The starting design is a 92-residue helical minibinder against ClpS, the ATP-dependent Clp protease adapter protein, from Planctomycetota.

Target sequence: MSPSTATLEPDVETHEEVRLAPRWKVILHDDDITTFEFVIDLLATLFRKPLAEAVALTQEVHDSGSALITVTSFEHAELYCEQIRSLARPRGFPLAASMEPAD

Starting design: SEQQVRDFLDAIDAQIARDQRLAAKAGPRARRRLKSAIRVLRRIHREVAREPRSPELDRMFDELIDLFEGVNDGSRKFAILMKSILRRIAAQ

Here is the predicted structure of the unmutated complex.
Amino acid sequence: MSPSTATLEPDVETHEEVRLAPRWKVILHDDDITTFEFVIDLLATLFRKPLAEAVALTQEVHDSGSALITVTSFEHAELYCEQIRSLARPRGFPLAASMEPAD
Amino acid sequence: SEQQVRDFLDAIDAQIARDQRLAAKAGPRARRRLKSAIRVLRRIHREVAREPRSPELDRMFDELIDLFEGVNDGSRKFAILMKSILRRIAAQ
């Protein structure tokens, strides 16, 4: 008798595609001009981070120079980087994000 | 609102955890200041949960800001921002 652990549950690959199909890191970088308030607001609105997480990530950017914000598809990572730039530059903030492969 | 208060309290809890990690790596003077700040943060947590409009909260945040001065700039900026957020919640 062959034991069956989970007969037809979605396999690891299916779960990985939901969670791991995004393969690009979006990394936010510190600078000397952009305010904590702006970064926290951006993380809460654009990335939908809860207040506690938005604060923690902002503090990490400040303390470490950068922080990983999310891992997503190439296209979404590109859009996030463009949106950050588009929101920051009109206010005179040099806030920048980069993207890199998650593997 | 009730959700705003819960989110606020979650942010206070996260800051406590962060300051505990900072204290573990800090020298004796900074550690003492961080431990004092953690006690004030816990008092703030309890008071906001009891009454977010409490007039004592401004003084507790002012004490917190003073404790972070010269110890950790990110934590000091957190305290200033959270004081402002609390005033907005209390005004609703």
């Amino acid at each position: 008798m062959s034991p069956s652990t989970a007969t037809l549950e979605p396999d690891v690959e299916t779960h990985e595609e939901v969670r791991l199909a995004p393969r690009w890191k979006v990394i936010l970088h510190d600078d000397d001009i952009t305010t904590f308030e702006f970064v926290i607001d951006l993380l809460a609105t654009l990335f939908r981070k809860p207040l506690a997480e938005a604060v923690a990530l902002t503090q990490e950017v400040h303390d470490s120079g950068s922080a990983l914000i999310t891992v997503t598809s190439f296209e979404h990572a590109e859009l996030y980087c463009e949106q950050i730039r588009s929101l920051a530059r009109p206010r005179g903030f040099p806030l920048a994000a980069s993207m890199e492969p998650a593997d | 609102s009730e959700q705003q208060v819960r989110d606020f309290l979650d942010a206070i809890d996260a800051q406590i955890a962060r300051d505990q990690r900072l204290a573990a790596k800090a020298g004796p003077r900074a550690r003492r200041r961080l431990k004092s700040a953690i006690r004030v943060l816990r008092r703030i947590h309890r008071e906001v949960a009891r009454e977010p409009r409490s007039p004592e909260l401004d003084r507790m945040f002012d004490e917190l800001i003073d404790l972070f001065e010269g110890v950790n700039d990110g934590s000091r900026k957190f305290a200033i921002l959270m004081k402002s957020i609390l005033r907005r919640i209390a005004a609703q």

The binder meets ClpS with two helices. From helix 1, A11 rests against the target's L51 and A52, Q15 hydrogen-bonds to target Q59, and R18 lies against that same glutamine while forming a salt bridge with target D63. From helix 4, D73 hydrogen-bonds to target H62, and the backbone of G74 to target Q59. Further along, K77, F78 and L81 contact the target's F36, V55 and I40, respectively.

None of these binders has been made or assayed, so every structure and outcome here is a computed prediction.

## Trial 1: A11→G

Problem: If we introduce A11→G in helix 1, should we expect the binder to improve?

Solution: No, expect a steep decline. Glycine removes the methyl group that sits against target L51 and A52, and the variant has no reliable modelled placement. Lost nonpolar contact and a more flexible helix could both contribute.

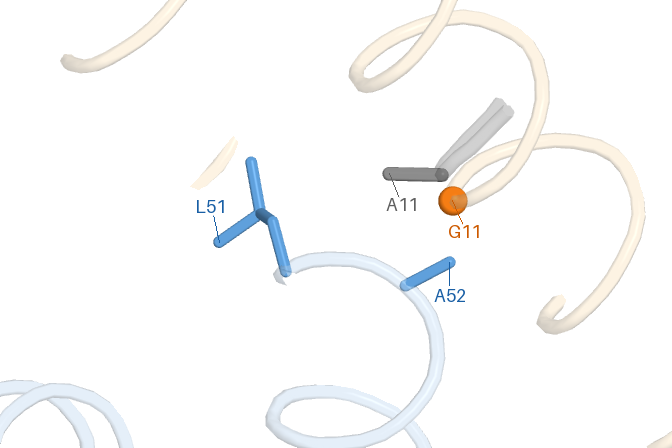
A11→G near target L51 and A52, with the old side chain gray, the new one orange and target residues blue. Here and below, any dashes link polar atoms that lie close in one sampled model; the discussion ignores those that don't recur across predictions.

## Trial 2: S75→V

Problem: What does S75→V in helix 4 do to the strength of the complex?

Solution: It is predicted to weaken it greatly. Serine only grazes target Q59, so its contacts explain little. Valine branches close to the backbone and may fit awkwardly here, but the variant's binding geometry is uncertain.

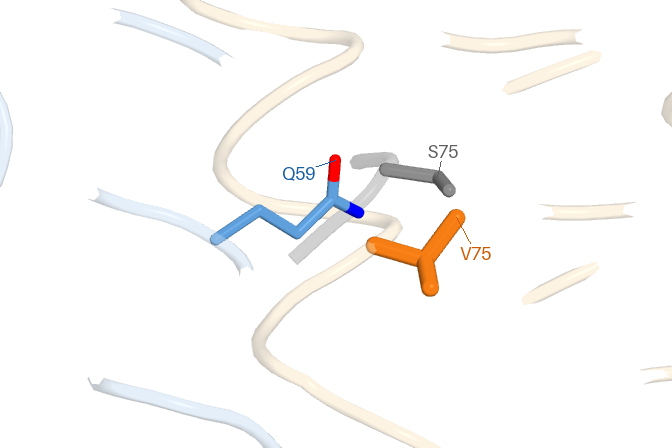
S75→V beside target Q59.

## Trial 3: A11→F

Problem: Would the A11→F variant bind more weakly than the best design so far, or more strongly?

Solution: Much more weakly, the prediction says. Phenylalanine is nonpolar, like target L51 and A52, yet no convincing complex emerges. Since glycine also fares badly, this spot on helix 1 seems sized for something like alanine.

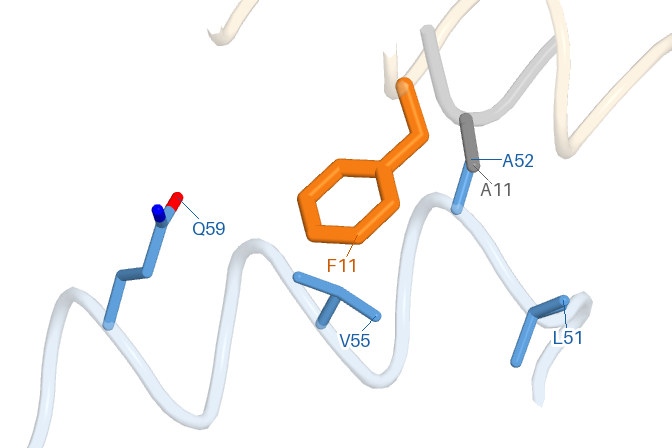
A11→F with target L51, A52, V55 and Q59.

## Trial 4: G74→H

Problem: What's the binding verdict on G74→H in helix 4?

Solution: Unfavorable: far weaker predicted binding. Glycine's backbone comes close enough to hydrogen-bond to target Q59, whereas the histidine variant cannot be placed with confidence. A bulky ring may prevent that close approach.

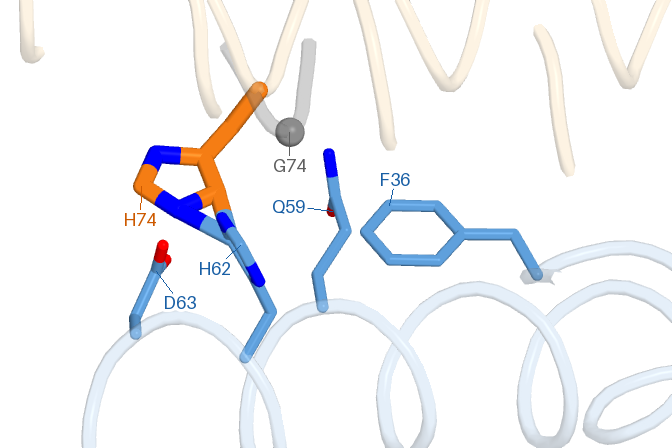
G74→H among target F36, Q59, H62 and D63.

## Trial 5: D7→I

Problem: Should we expect D7→I in helix 1 to improve the binder?

Solution: No, expect a large decline. Aspartate only brushes target L51, and although isoleucine might seem a natural partner for leucine, the variant finds no dependable placement. So slight a contact does not account for the loss.

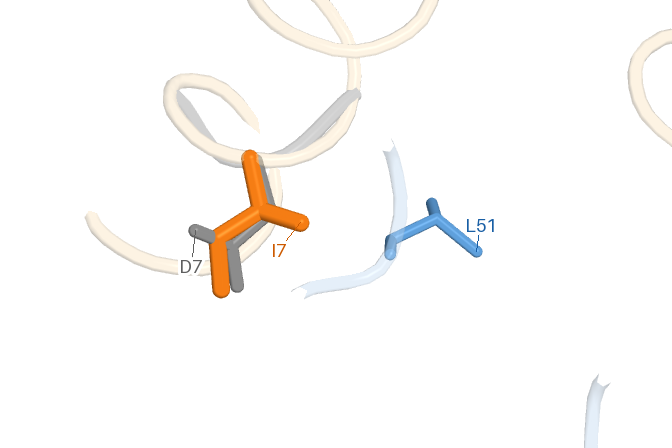
D7→I laid onto the earlier design's pose, next to target L51.

## Trial 6: D73→E

Problem: How does D73→E in helix 4 affect the strength of the complex?

Solution: It weakens it, according to the prediction. Aspartate hydrogen-bonds to target H62, while with glutamate the arrangement is uncertain. The charge is unchanged, which suggests that the side chain's reach matters.

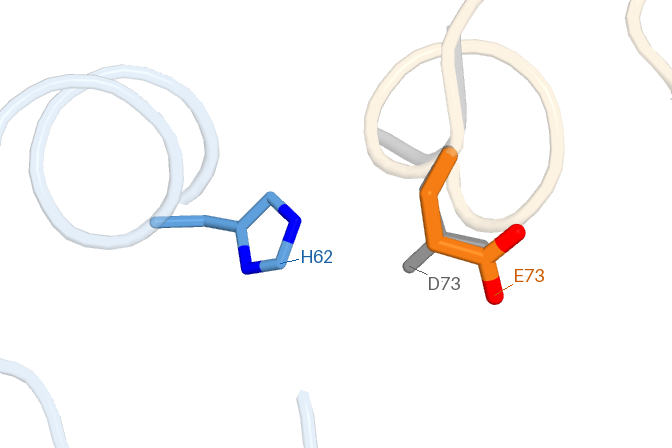
D73→E beside target H62.

## Trial 7: G74→L

Problem: Would G74→L make binding weaker or stronger than in the best design so far?

Solution: Weaker, as modelled. With leucine, there is no trustworthy pose in which to check the backbone hydrogen bond to target Q59. Like histidine, it may take up too much room.

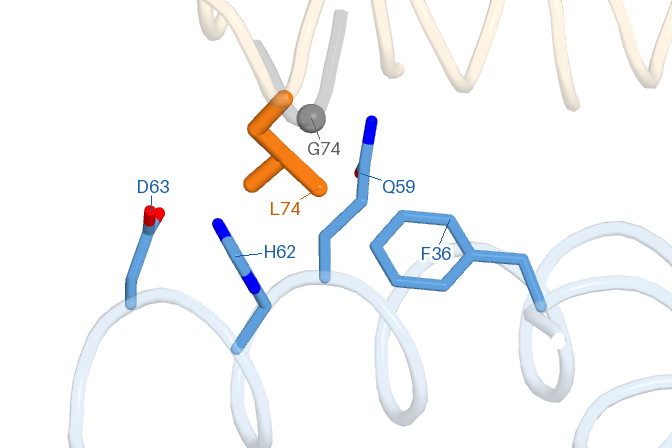
G74→L with target F36, Q59, H62 and D63.

## Trial 8: G74→M

Problem: What's the verdict on G74→M?

Solution: Unfavorable: much weaker binding is expected. Glycine's close approach to target Q59 again gives way to an uncertain placement. Methionine is unbranched and flexible, but that apparently does not make up for its size.

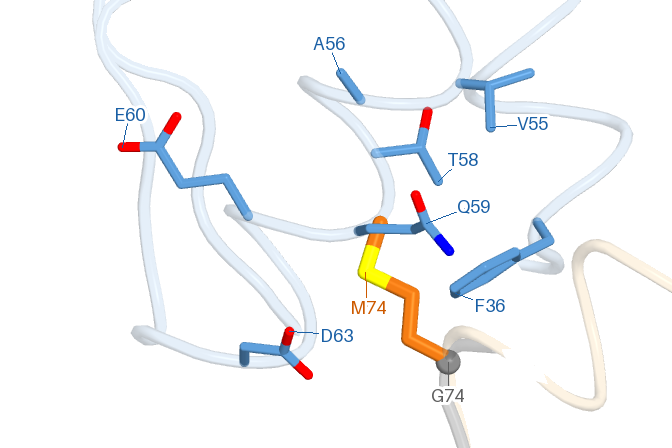
G74→M laid onto the earlier design's pose, with target F36, V55, A56, T58, Q59, E60 and D63.

## Trial 9: Q15→D

Problem: If we make Q15→D in helix 1, should the binder improve?

Solution: No, expect a decline. Glutamine hydrogen-bonds to target Q59, and the variant's contacts cannot be assigned reliably. Aspartate is shorter, negatively charged and lacks glutamine's hydrogen-bond donor, any of which could spoil the pairing.

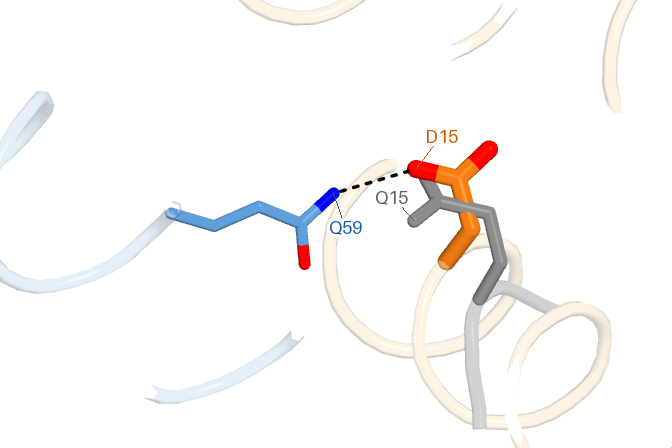
Q15→D next to target Q59.

## Trial 10: R18→T

Problem: What does R18→T in helix 1 do to the complex?

Solution: It sharply weakens predicted binding. Arginine lies along target Q59 and pairs its positive charge with target D63. Short, neutral threonine probably can do neither job, and the variant has no clear docking position.

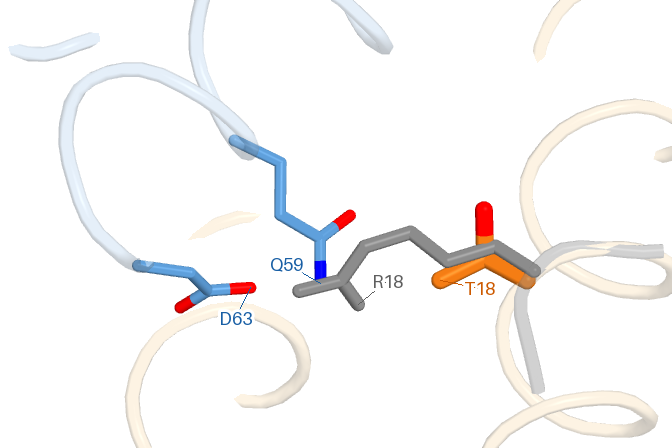
R18→T with target Q59 and D63.

## Trial 11: G74→A

Problem: Would the G74→A variant bind more weakly than the best design so far, or more strongly?

Solution: Much more strongly, by prediction. Alanine keeps the backbone hydrogen bond to target Q59 and also nestles against target Q59 and H62. Its methyl group seems to fill a space too small for histidine, leucine or methionine, and may steady the helix too. G74→A is carried forward.

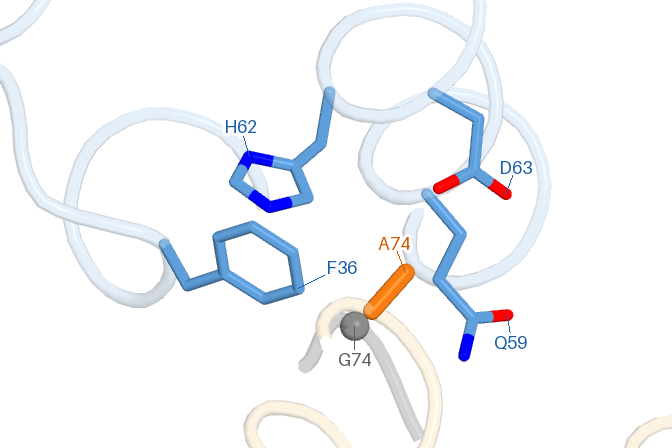
G74→A among target F36, Q59, H62 and D63.

## Trial 12: S75→A

Problem: What's the binding verdict on adding S75→A?

Solution: Indifferent: no real change is predicted. Alanine, like serine, only skims target Q59. That glutamine gains a hydrogen bond from binder R18 and a contact with binder F78, to no evident benefit. The serine hydroxyl looks dispensable, but the replacement is not kept.

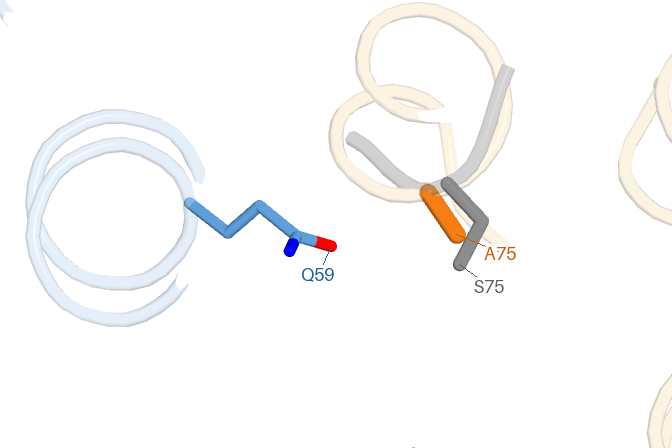
S75→A beside target Q59.

## Trial 13: K77→E

Problem: If we introduce K77→E in helix 4, should we expect an improvement?

Solution: No, expect a large drop. In the best design so far, lysine leans on target F36 and H62, while the glutamate variant has no well-defined pose. Glutamate offers less hydrocarbon to those rings, and its negative charge may suit this rather acidic site poorly.

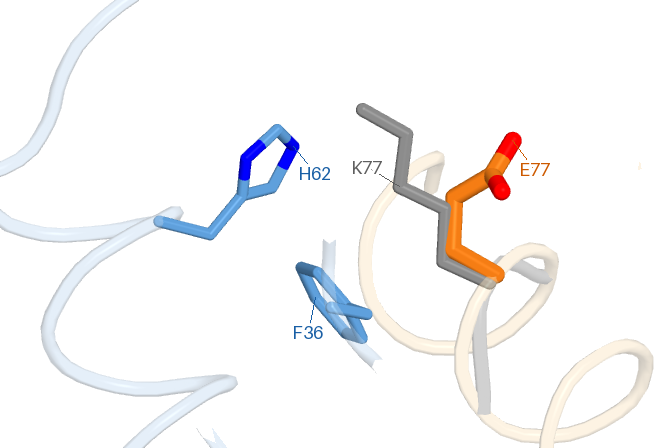
K77→E laid onto the earlier design's pose, with target F36 and H62.

## Trial 14: D73→N

Problem: What does D73→N do to the strength of the complex?

Solution: It is expected to weaken it severely. Asparagine is nearly the same shape as the aspartate that hydrogen-bonds to target H62, but it is neutral, and the placement becomes unreliable. Together with the glutamate result, this suggests that both charge and length matter.

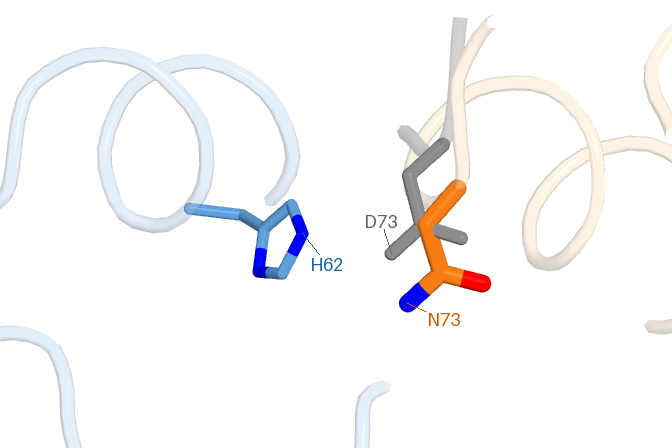
D73→N next to target H62.

## Trial 15: F78→A

Problem: Would F78→A in helix 4 give weaker or stronger binding than the best design so far?

Solution: Stronger, as computed. Phenylalanine contacts target V55, whereas alanine meets target Q59. Binder R18 also gains a hydrogen bond to target Q59, and binder L81 reaches target F36. Removing the ring may let the helix settle more comfortably. F78→A is kept alongside G74→A.

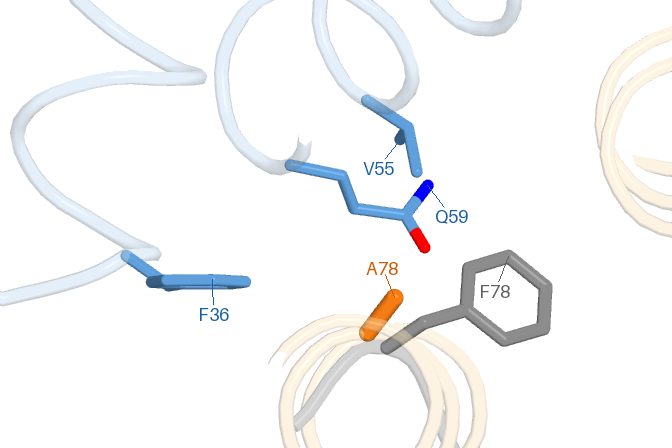
F78→A with target F36, V55 and Q59.

## Trial 16: A74→I

Problem: What's the verdict on A74→I?

Solution: Unfavorable: far weaker modelled binding. Alanine sits against target Q59 and H62, but isoleucine leaves the binder without a credible pose. Its larger, branched side chain probably crowds those residues.

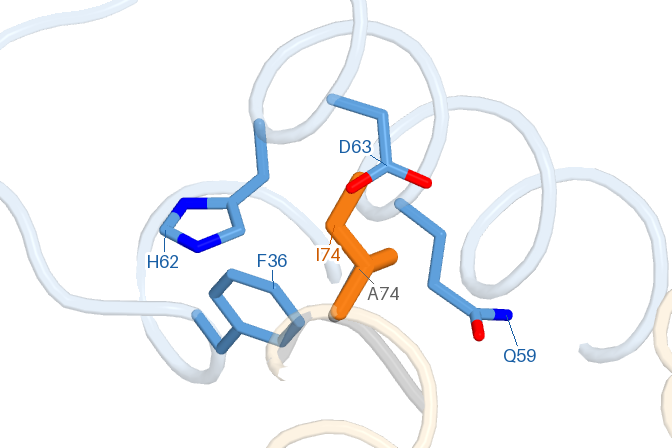
A74→I laid onto the earlier design's pose, with target F36, Q59, H62 and D63.

## Trial 17: A74→L

Problem: Should we expect A74→L to improve the binder?

Solution: No, expect a steep decline. Alanine's fit against target Q59 and H62 is exchanged for an uncertain arrangement. Leucine now trails both glycine and alanine here, consistent with a tight limit on size.

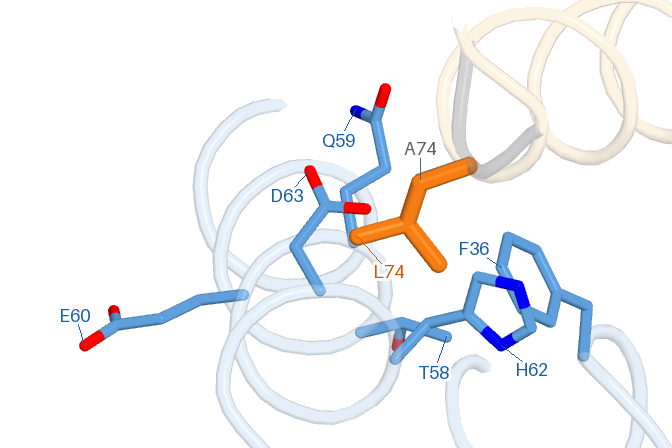
A74→L laid onto the earlier design's pose, with target F36, T58, Q59, E60, H62 and D63.

## Trial 18: L81→A

Problem: What does L81→A in helix 4 do to the strength of the complex?

Solution: It is predicted to strengthen it greatly. In the best design so far, leucine touches target F36, E37 and I40, and alanine keeps F36 and E37. Elsewhere, binder F8 gains contact with target L51, binder A78 meets target F36, and binder A74 recovers its backbone hydrogen bond to target Q59, absent after F78→A. The smaller side chain plausibly lets both helices seat better. L81→A is kept.

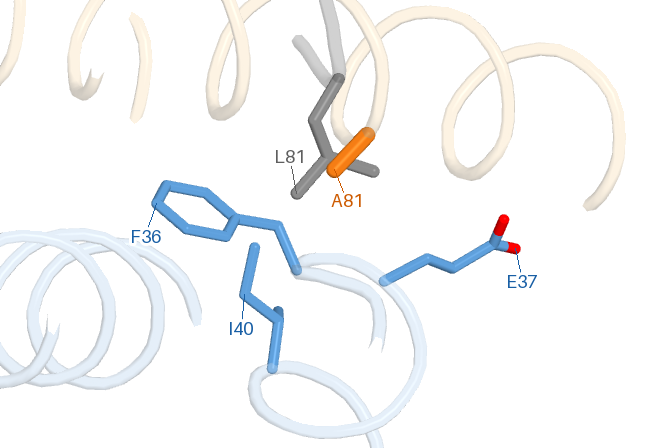
L81→A with target F36, E37 and I40.

## What this target wants

The best design overall combines G74→A, F78→A and L81→A. It is predicted to bind far better than the start, with a confidently modelled interface.

Final design: SEQQVRDFLDAIDAQIARDQRLAAKAGPRARRRLKSAIRVLRRIHREVAREPRSPELDRMFDELIDLFEGVNDASRKAAIAMKSILRRIAAQ

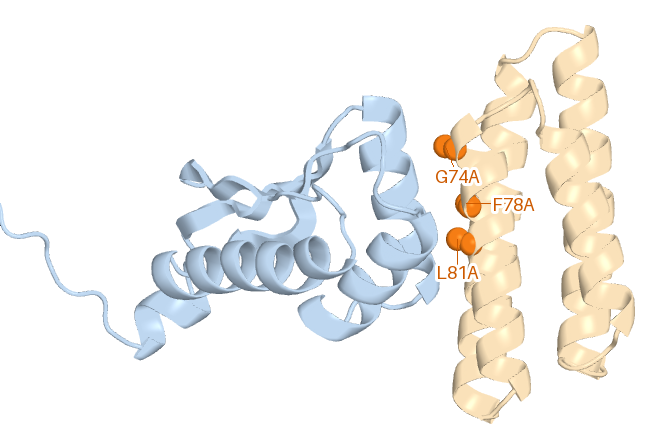
The whole final complex, with the target pale blue, the binder pale orange and the side chains from G74→A, F78→A and L81→A as orange spheres.

The predictions favor small side chains where binder helix 4 faces the target's F36, E37, Q59 and H62. Alanine is the best residue tried at binder positions 74, 78 and 81, which means adding a little bulk at the first and removing a good deal at the others.

They also favor keeping the binder's polar partners: glutamine at 15 for target Q59, arginine at 18 for target D63, aspartate at 73 for target H62, and lysine at 77 against target F36 and H62. Binder position 11 does best with alanine against target L51 and A52.

In the final model, binder F8, M82 and I85 cover the target's nonpolar I40, L51 and V55. Binder S84 hydrogen-bonds to target E37, and binder R88 forms salt bridges with target E37 and D41. No trial varies these positions, so their individual importance is unknown.

On the binder, the predictions argue against bulky residues at 11 or 74, glycine at 11, valine at 75, isoleucine at 7, and changes to the length or charge of the polar partners at 15, 18, 73 and 77. They favor a low, alanine-rich face, bordered by longer side chains matched to the target's charges and hydrogen-bonding groups.